User: How does a nanobody grip a surface where aromatic rings and prolines lie beside acidic side chains and a polar loop? The target is a DUF3168 domain-containing protein from Pectobacterium.

Target sequence: MTETDIYPLISDLANGHVYPYIIPLNSEGEPAISPPWIVFSFVSQPSADVLCGPAETTSSVQFDVYAKTIAQAREISNEVIAALLPLAPGNQMLTHGHDSDTGLYRTTAELQFID

Starting nanobody: AVQLQASGGGFVQPGGSLRLSCAASGFTIDYLAMGWFRQAPGKEREFVSAIKGFIDTTYYADSVKGRFTISRDNSKNTVYLQMNSLRAEDTATYYCARSEGGAEDQVRSPSSVDVWGQGTQVTVSS

The two are predicted to dock like this:
Amino acid sequence: MTETDIYPLISDLANGHVYPYIIPLNSEGEPAISPPWIVFSFVSQPSADVLCGPAETTSSVQFDVYAKTIAQAREISNEVIAALLPLAPGNQMLTHGHDSDTGLYRTTAELQFID
Amino acid sequence: AVQLQASGGGFVQPGGSLRLSCAASGFTIDYLAMGWFRQAPGKEREFVSAIKGFIDTTYYADSVKGRFTISRDNSKNTVYLQMNSLRAEDTATYYCARSEGGAEDQVRSPSSVDVWGQGTQVTVSS
């Protein structure tokens, strides 16, 4: 599983502001887009050994939703989870916070996928 | 300053081809929602095509599907519109645009554009 399996399912969420790892930056190093946005990252991809055949891979993918309100961040995170249901995600964890550097609220969803 | 410079227009016969270019300055186009609109005399500016995102997701007006192809070259900070099988109804001023939003309904809407380029004239006539 790679970024190309995830992006098409969520690409219209958060006003279409969906990017792997880092948002677009302008020439001054500041965000080139307005909130809300989603950043997603593959944070681990362990492979389990099997007696025969291809090894099973578990992907842990983190989805960081940034928004001006916590309600919007939570709503968009729920939309992300709903959009990814066709991939049968397991073991979800949500955390919420406020990023003092950006002044934005953040909801982080970490989902596991087996392929 | 943020600018978009469209070029490549001209006079062409029906069935001919043109390639429009849109060079961006003051920002990088990487993964942003970029597009083309056109305006014929006496008509409203209308959506032609858009490209966005990590995987280049493309959109086309129904009237141009199969004839026009949008692409971009991030190393040249430039968006292209290849126009094939041109028809008289394609005659218009073509505008390059950056959309603030990247959802499909936003990229199709002139009201979501936050940067307009200068127009380039395309004239299709026998």

Expert: It has to cover the nonpolar groups while finding partners for the polar ones it takes out of water. All structures and outcomes here are computational predictions, with no experiment to confirm them. Numbering is sequential along each chain and follows no antibody scheme.

In the binder's CDR1, Y31 and L32 rest on target Y19 and P24. In CDR2, K52 forms a salt bridge with target D12, while F54 and I55 cover the helix around target Y7. CDR3 runs along the target loop carrying N15 and H17.

User: What happens to the binder with L32W, I55L and E104N?

Expert: This mutant underperforms the start by a wide margin in silico. Originally, L32 touches target P24, I55 lies against target T4, Y7 and P8, and E104 sits near the like charge of target D12. The mutant has no reliable pose, so its contacts are unknown. Any relief from removing that charge is apparently outweighed.

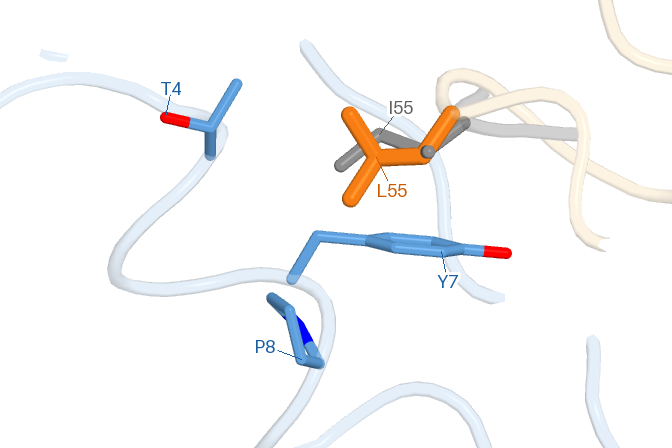
I55L beside target T4, Y7 and P8, with the old side chain gray, the new one orange and target residues blue. These views use one predicted model apiece and draw its polar contacts as dashes; the text follows the consensus of the predictions, so the two can differ.

User: And Y31R, I55S and G102D?

Expert: Together they are predicted to be strongly deleterious, and no dependable placement emerges. They remove the ring on target Y19 and the hydrocarbon on the target helix, and add a charge where G102 hydrogen-bonds, backbone to backbone, with target N15. Any of these could be responsible.

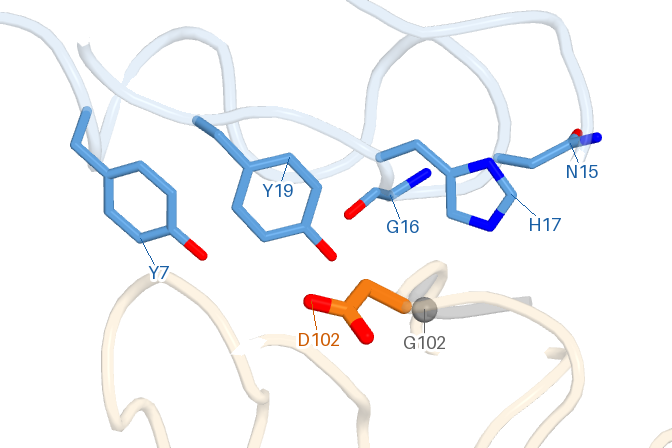
G102D laid onto the earlier design's pose, with target Y7, N15, G16, H17 and Y19.

User: What does A103Q do alone?

Expert: It underperforms the start in silico. In CDR3, A103 sits against target D12 and shares a backbone hydrogen bond with target N15. Glutamine may not fit where the methyl group does, though its pose is too uncertain to show this.

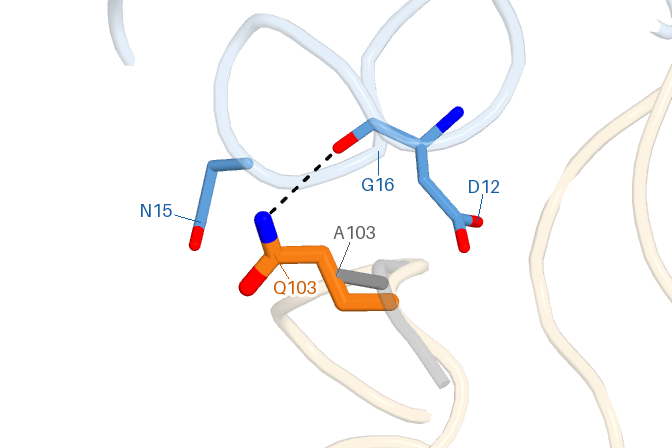
A103Q with target D12, N15 and G16.

User: How about K52R, E100F and E104A?

Expert: The predicted effect is severely deleterious, so the start remains the current lead. K52 bonds to target D12 and the backbone of target S11, while E100 in CDR3 hydrogen-bonds to target H17 and S34. Arginine keeps the charge but changes its geometry, phenylalanine has no polar tip, and alanine removes the acid near target D12. The mutant lacks a trustworthy pose, and these effects cannot be separated.

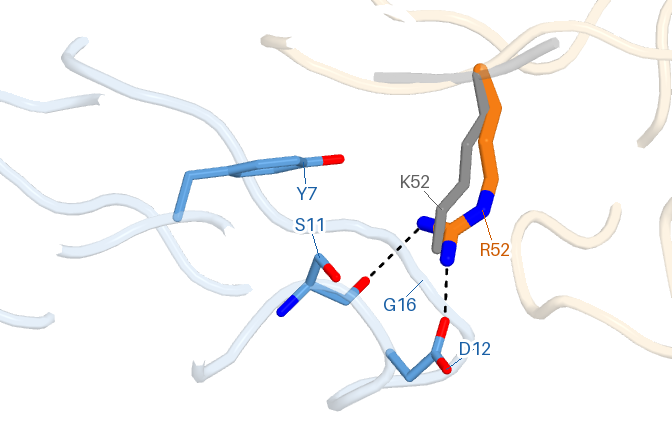
K52R with target Y7, S11, D12 and G16.

User: What comes of Y31S, I55F and S112G?

Expert: This mutant outperforms the start in silico and becomes the current lead. S31 still touches target Y19 and adds a backbone hydrogen bond to it, perhaps because a smaller residue lets CDR1 approach. F55 covers target E3, T4 and Y7, while binder F54 gives up target E3 and Y7. Position 112 in CDR3 makes no consistent contact before or after.

Elsewhere, binder E100 and Q106 gain hydrogen bonds to target N15, and the binder's E104 backbone gains one to target D12, although A103 loses its bond to target N15. No single substitution can take the credit.

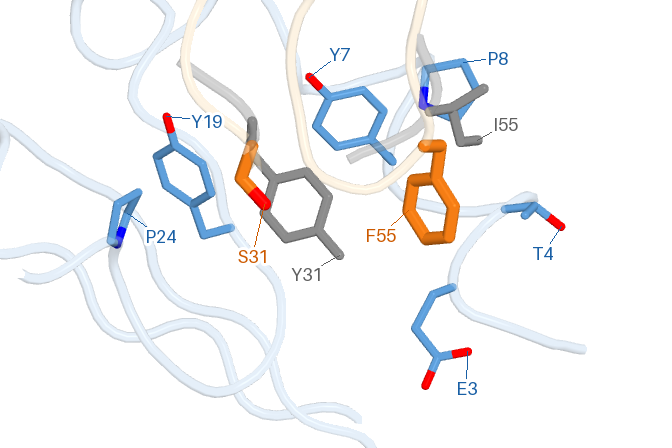
I55F and Y31S with target E3, T4, Y7, P8, Y19 and P24.

User: On that lead, what about K52H, E100L and A103G?

Expert: They underperform heavily in silico, leaving the binder's placement unresolved. Histidine is shorter than K52 and mostly neutral, so it probably cannot sustain the salt bridge to target D12. Leucine cannot reproduce E100's side-chain bond to target N15, and glycine deletes the methyl resting on target D12.

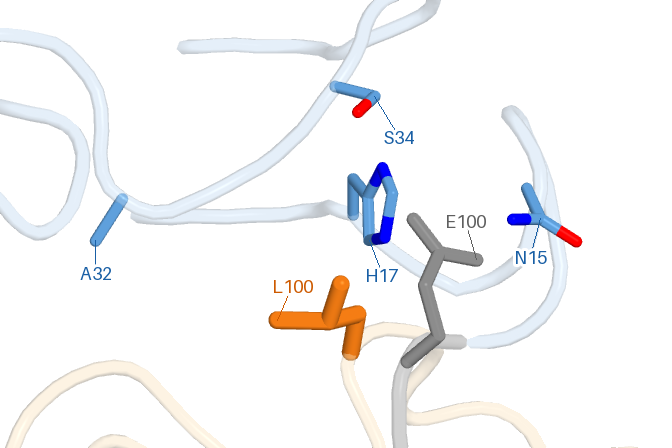
E100L laid onto the earlier design's pose, with target N15, H17, A32 and S34.

User: And E100N with Q106N?

Expert: The pair is predicted to be highly deleterious. In the current lead, both CDR3 side chains hydrogen-bond to target N15. Asparagine is polar but one carbon shorter, so lost reach or lost charge might matter, though there is no credible pose to check.

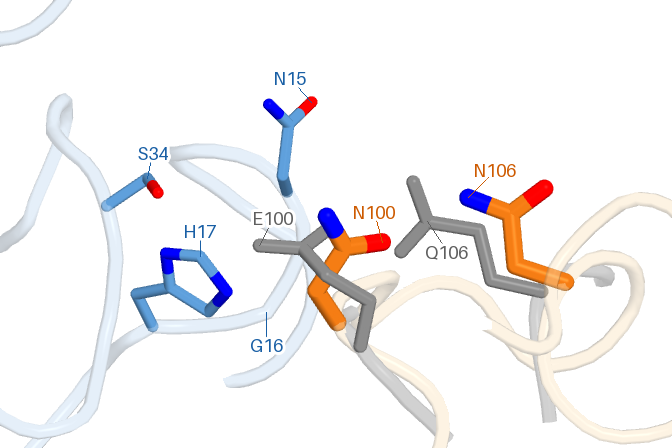
E100N and Q106N with target N15, G16, H17 and S34.

User: What about G101T?

Expert: Alone, it falls far below the current lead in silico. G101 in CDR3 only grazes target N15 and H17, and the mutant cannot be placed reliably, so contacts explain little. The loop may need a backbone shape or close approach that a branched threonine disfavors.

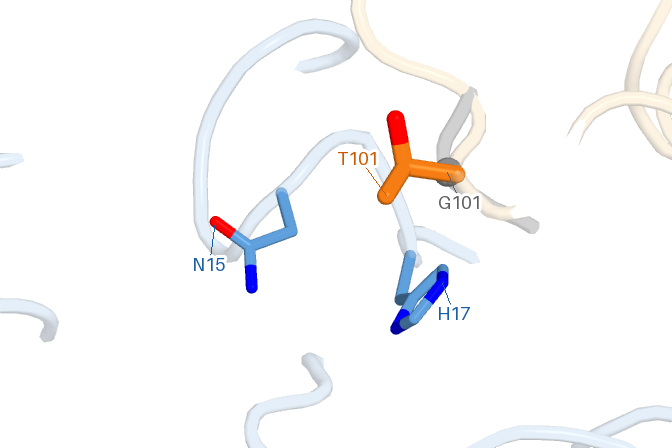
G101T with target N15 and H17.

User: How does A103Q fare in this background?

Expert: Here it is predicted to be strongly deleterious. A103 still leans on target D12 in the current lead, and glutamine again yields no settled pose. Losses in two backgrounds suggest that the longer side chain itself is the trouble.

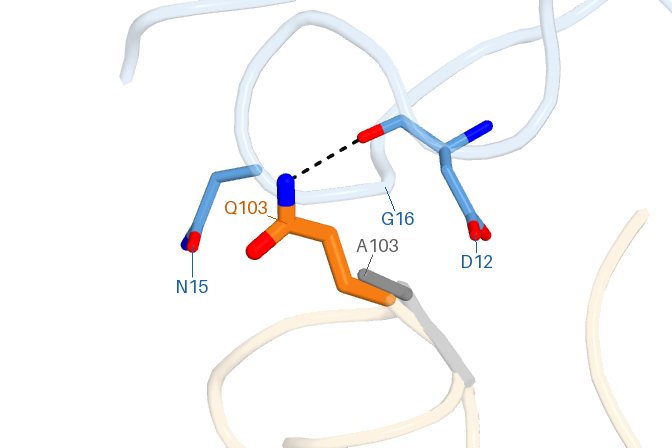
A103Q beside target D12, N15 and G16.

User: What follows from K52F, E100R and A103L?

Expert: The mutant greatly underperforms in silico, and its contacts are undetermined. Phenylalanine cannot make lysine's bonds to target S11 and D12, arginine reverses the charge beside target N15 and H17, and leucine adds bulk against target D12. Surrounding that acid with hydrocarbon is plausibly costly.

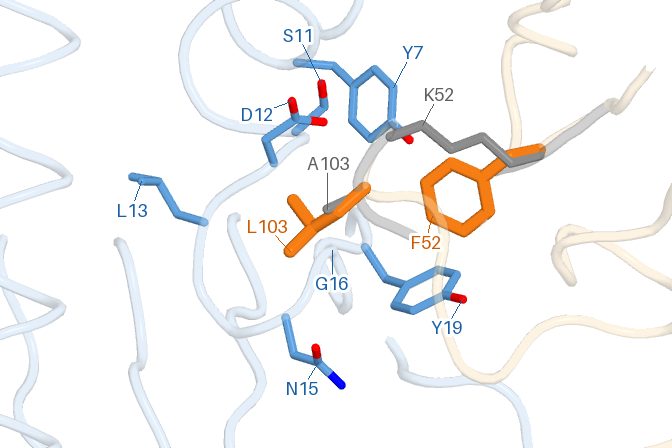
K52F and A103L laid onto the earlier design's pose, near target residues including S11, D12 and N15.

User: And K52F with A103N?

Expert: This too is predicted to be very deleterious, with no convincing pose. Keeping binder E100 and offering a polar residue at 103 is not enough. Both the salt bridge and the methyl contact with target D12 are replaced, so either change could explain it.

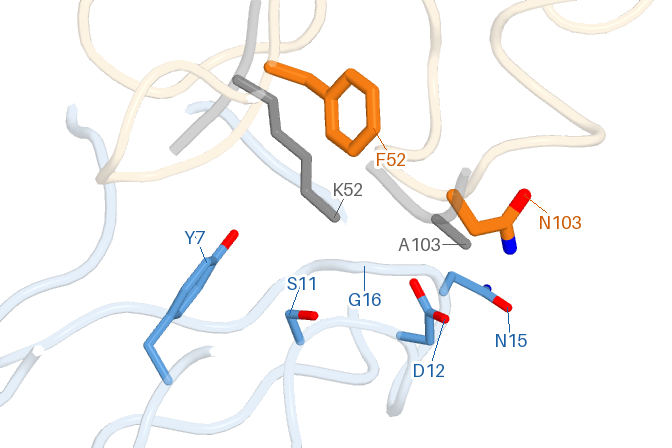
A103N and K52F with target Y7, S11, D12, N15 and G16.

User: What do F55K and A103S do?

Expert: They underperform the current lead sharply in silico, and the new arrangement is uncertain. Lysine might seem to suit target E3, but it sacrifices the ring covering target E3, T4 and Y7. Serine also puts a hydroxyl where alanine meets target D12, so the blame cannot be assigned.

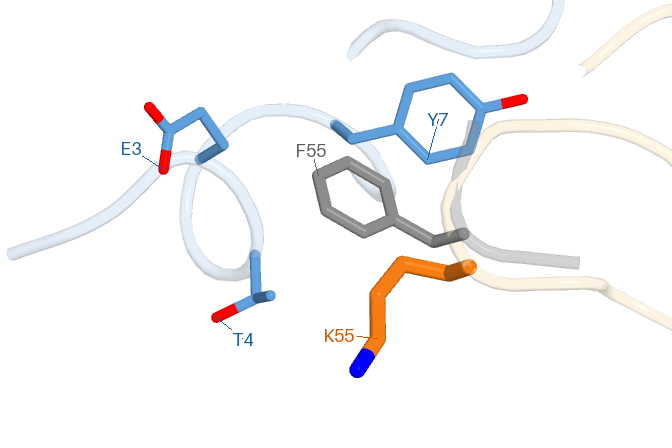
F55K with target E3, T4 and Y7.

User: How about F55L and G102A?

Expert: The combination is predicted to be beneficial and becomes the current lead. L55 contacts target T4, Y7 and P8, and binder F54 returns to target E3 and Y7. A102 keeps the backbone bond to target N15 and adds contact with target G16, whose lack of a side chain may leave room for a methyl. Binder E100 and Q106 lose their bonds to target N15, while E100 gains one to the backbone of target S34.

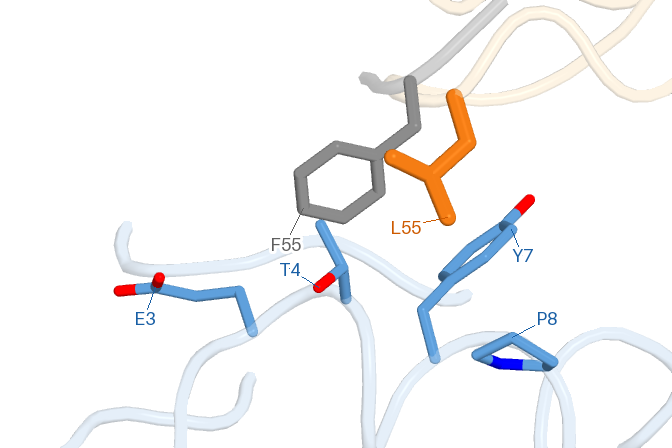
F55L with target E3, T4, Y7 and P8.

User: What if L55F restores the ring?

Expert: That mutant outperforms the current lead in silico and replaces it. Leucine touches target T4, Y7 and P8, whereas phenylalanine spans target E3, T4, Y7 and P20. The broad ring seems to fit better, even though binder F54 again leaves target E3 and Y7, and E100 loses its bond to target S34.

This design differs from the earlier F55 lead only by G102A, so the alanine is also predicted to be beneficial in its own right.

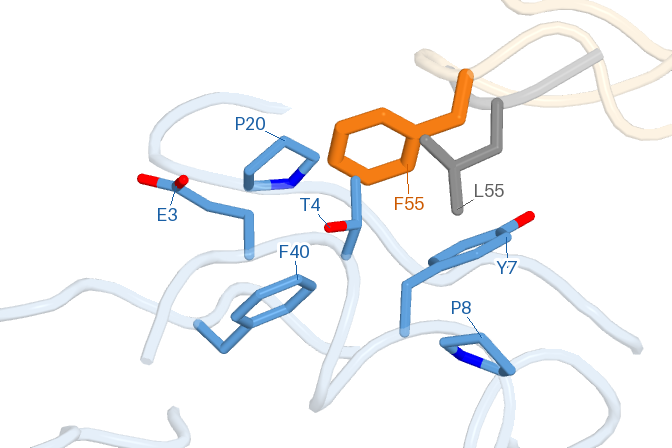
L55F with target E3, T4, Y7, P8, P20 and F40.

User: And E100S with Q106K?

Expert: A large deleterious effect is predicted. S100 retains glutamate's backbone hydrogen bond to target H17, and K106, like glutamine, only brushes target N15. The contacts do not explain the loss, though CDR3's shift toward positive charge might contribute.

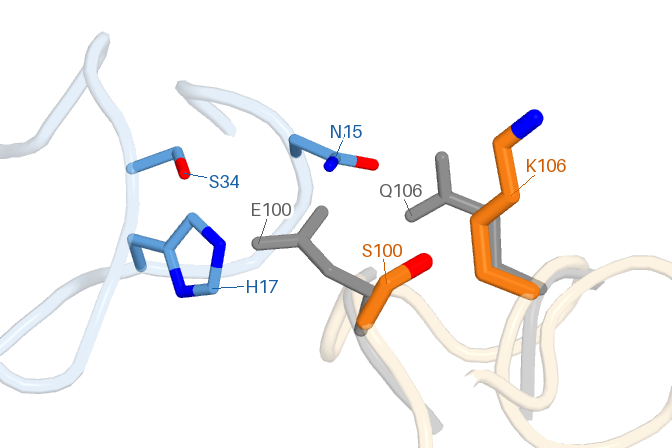
E100S and Q106K with target N15, H17 and S34.

User: What happens with S31Y and F55I?

Expert: Restoring these starting residues makes the design underperform substantially in silico. Y31 touches target Y19 without serine's backbone bond. I55 trades target E3 and P20 for target P8, although binder F54 regains target E3. This supports S31 and F55 as a pair, without separating their shares.

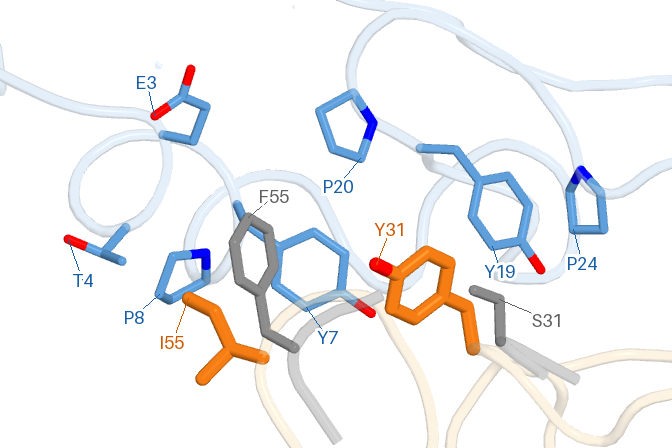
F55I and S31Y with target E3, T4, Y7, P8, Y19, P20 and P24.

User: Which design is best overall?

Expert: It is the one carrying Y31S, I55F, G102A and S112G, which far outperforms the start in silico and has a confidently modelled interface.

Its sequence: AVQLQASGGGFVQPGGSLRLSCAASGFTIDSLAMGWFRQAPGKEREFVSAIKGFFDTTYYADSVKGRFTISRDNSKNTVYLQMNSLRAEDTATYYCARSEGAAEDQVRSPSGVDVWGQGTQVTVSS

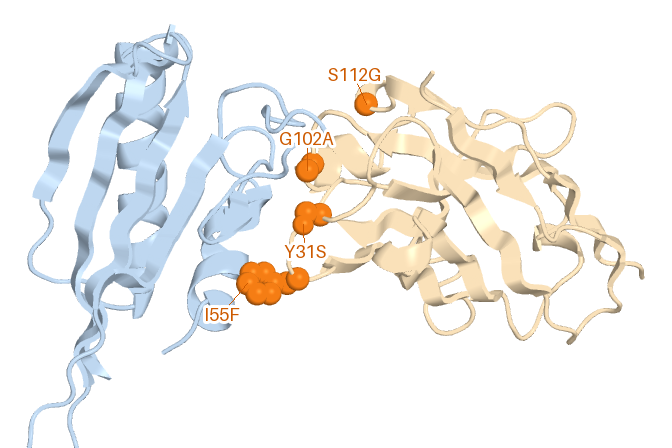
The whole final complex, with the target pale blue, the binder pale orange and side chains that differ from the start as orange spheres.

User: So what does this target want from a binder?

Expert: The predictions favor phenylalanine at binder position 55, spanning target E3, T4, Y7 and P20, together with a small serine at 31, whose backbone bonds to target Y19. Binder L32 and F54 add nonpolar cover on target P24 and P20. They also favor keeping K52 opposite target S11 and D12, although it is never substituted alone.

Along the target loop, they favor small residues and backbone hydrogen bonds: glycine at binder 101, and alanines at 102 and 103 that bond to target N15 and touch target G16 and D12, respectively. Binder E100 and E104 add backbone bonds to target H17 and D12, while S112G has no demonstrated role.

The clearest substitutions to avoid are threonine at 101 and glutamine at 103. Every mutant that replaces binder K52, E100 or A103, or puts a charge at 55 or 102, also underperforms in silico, though most of that evidence comes from combined substitutions.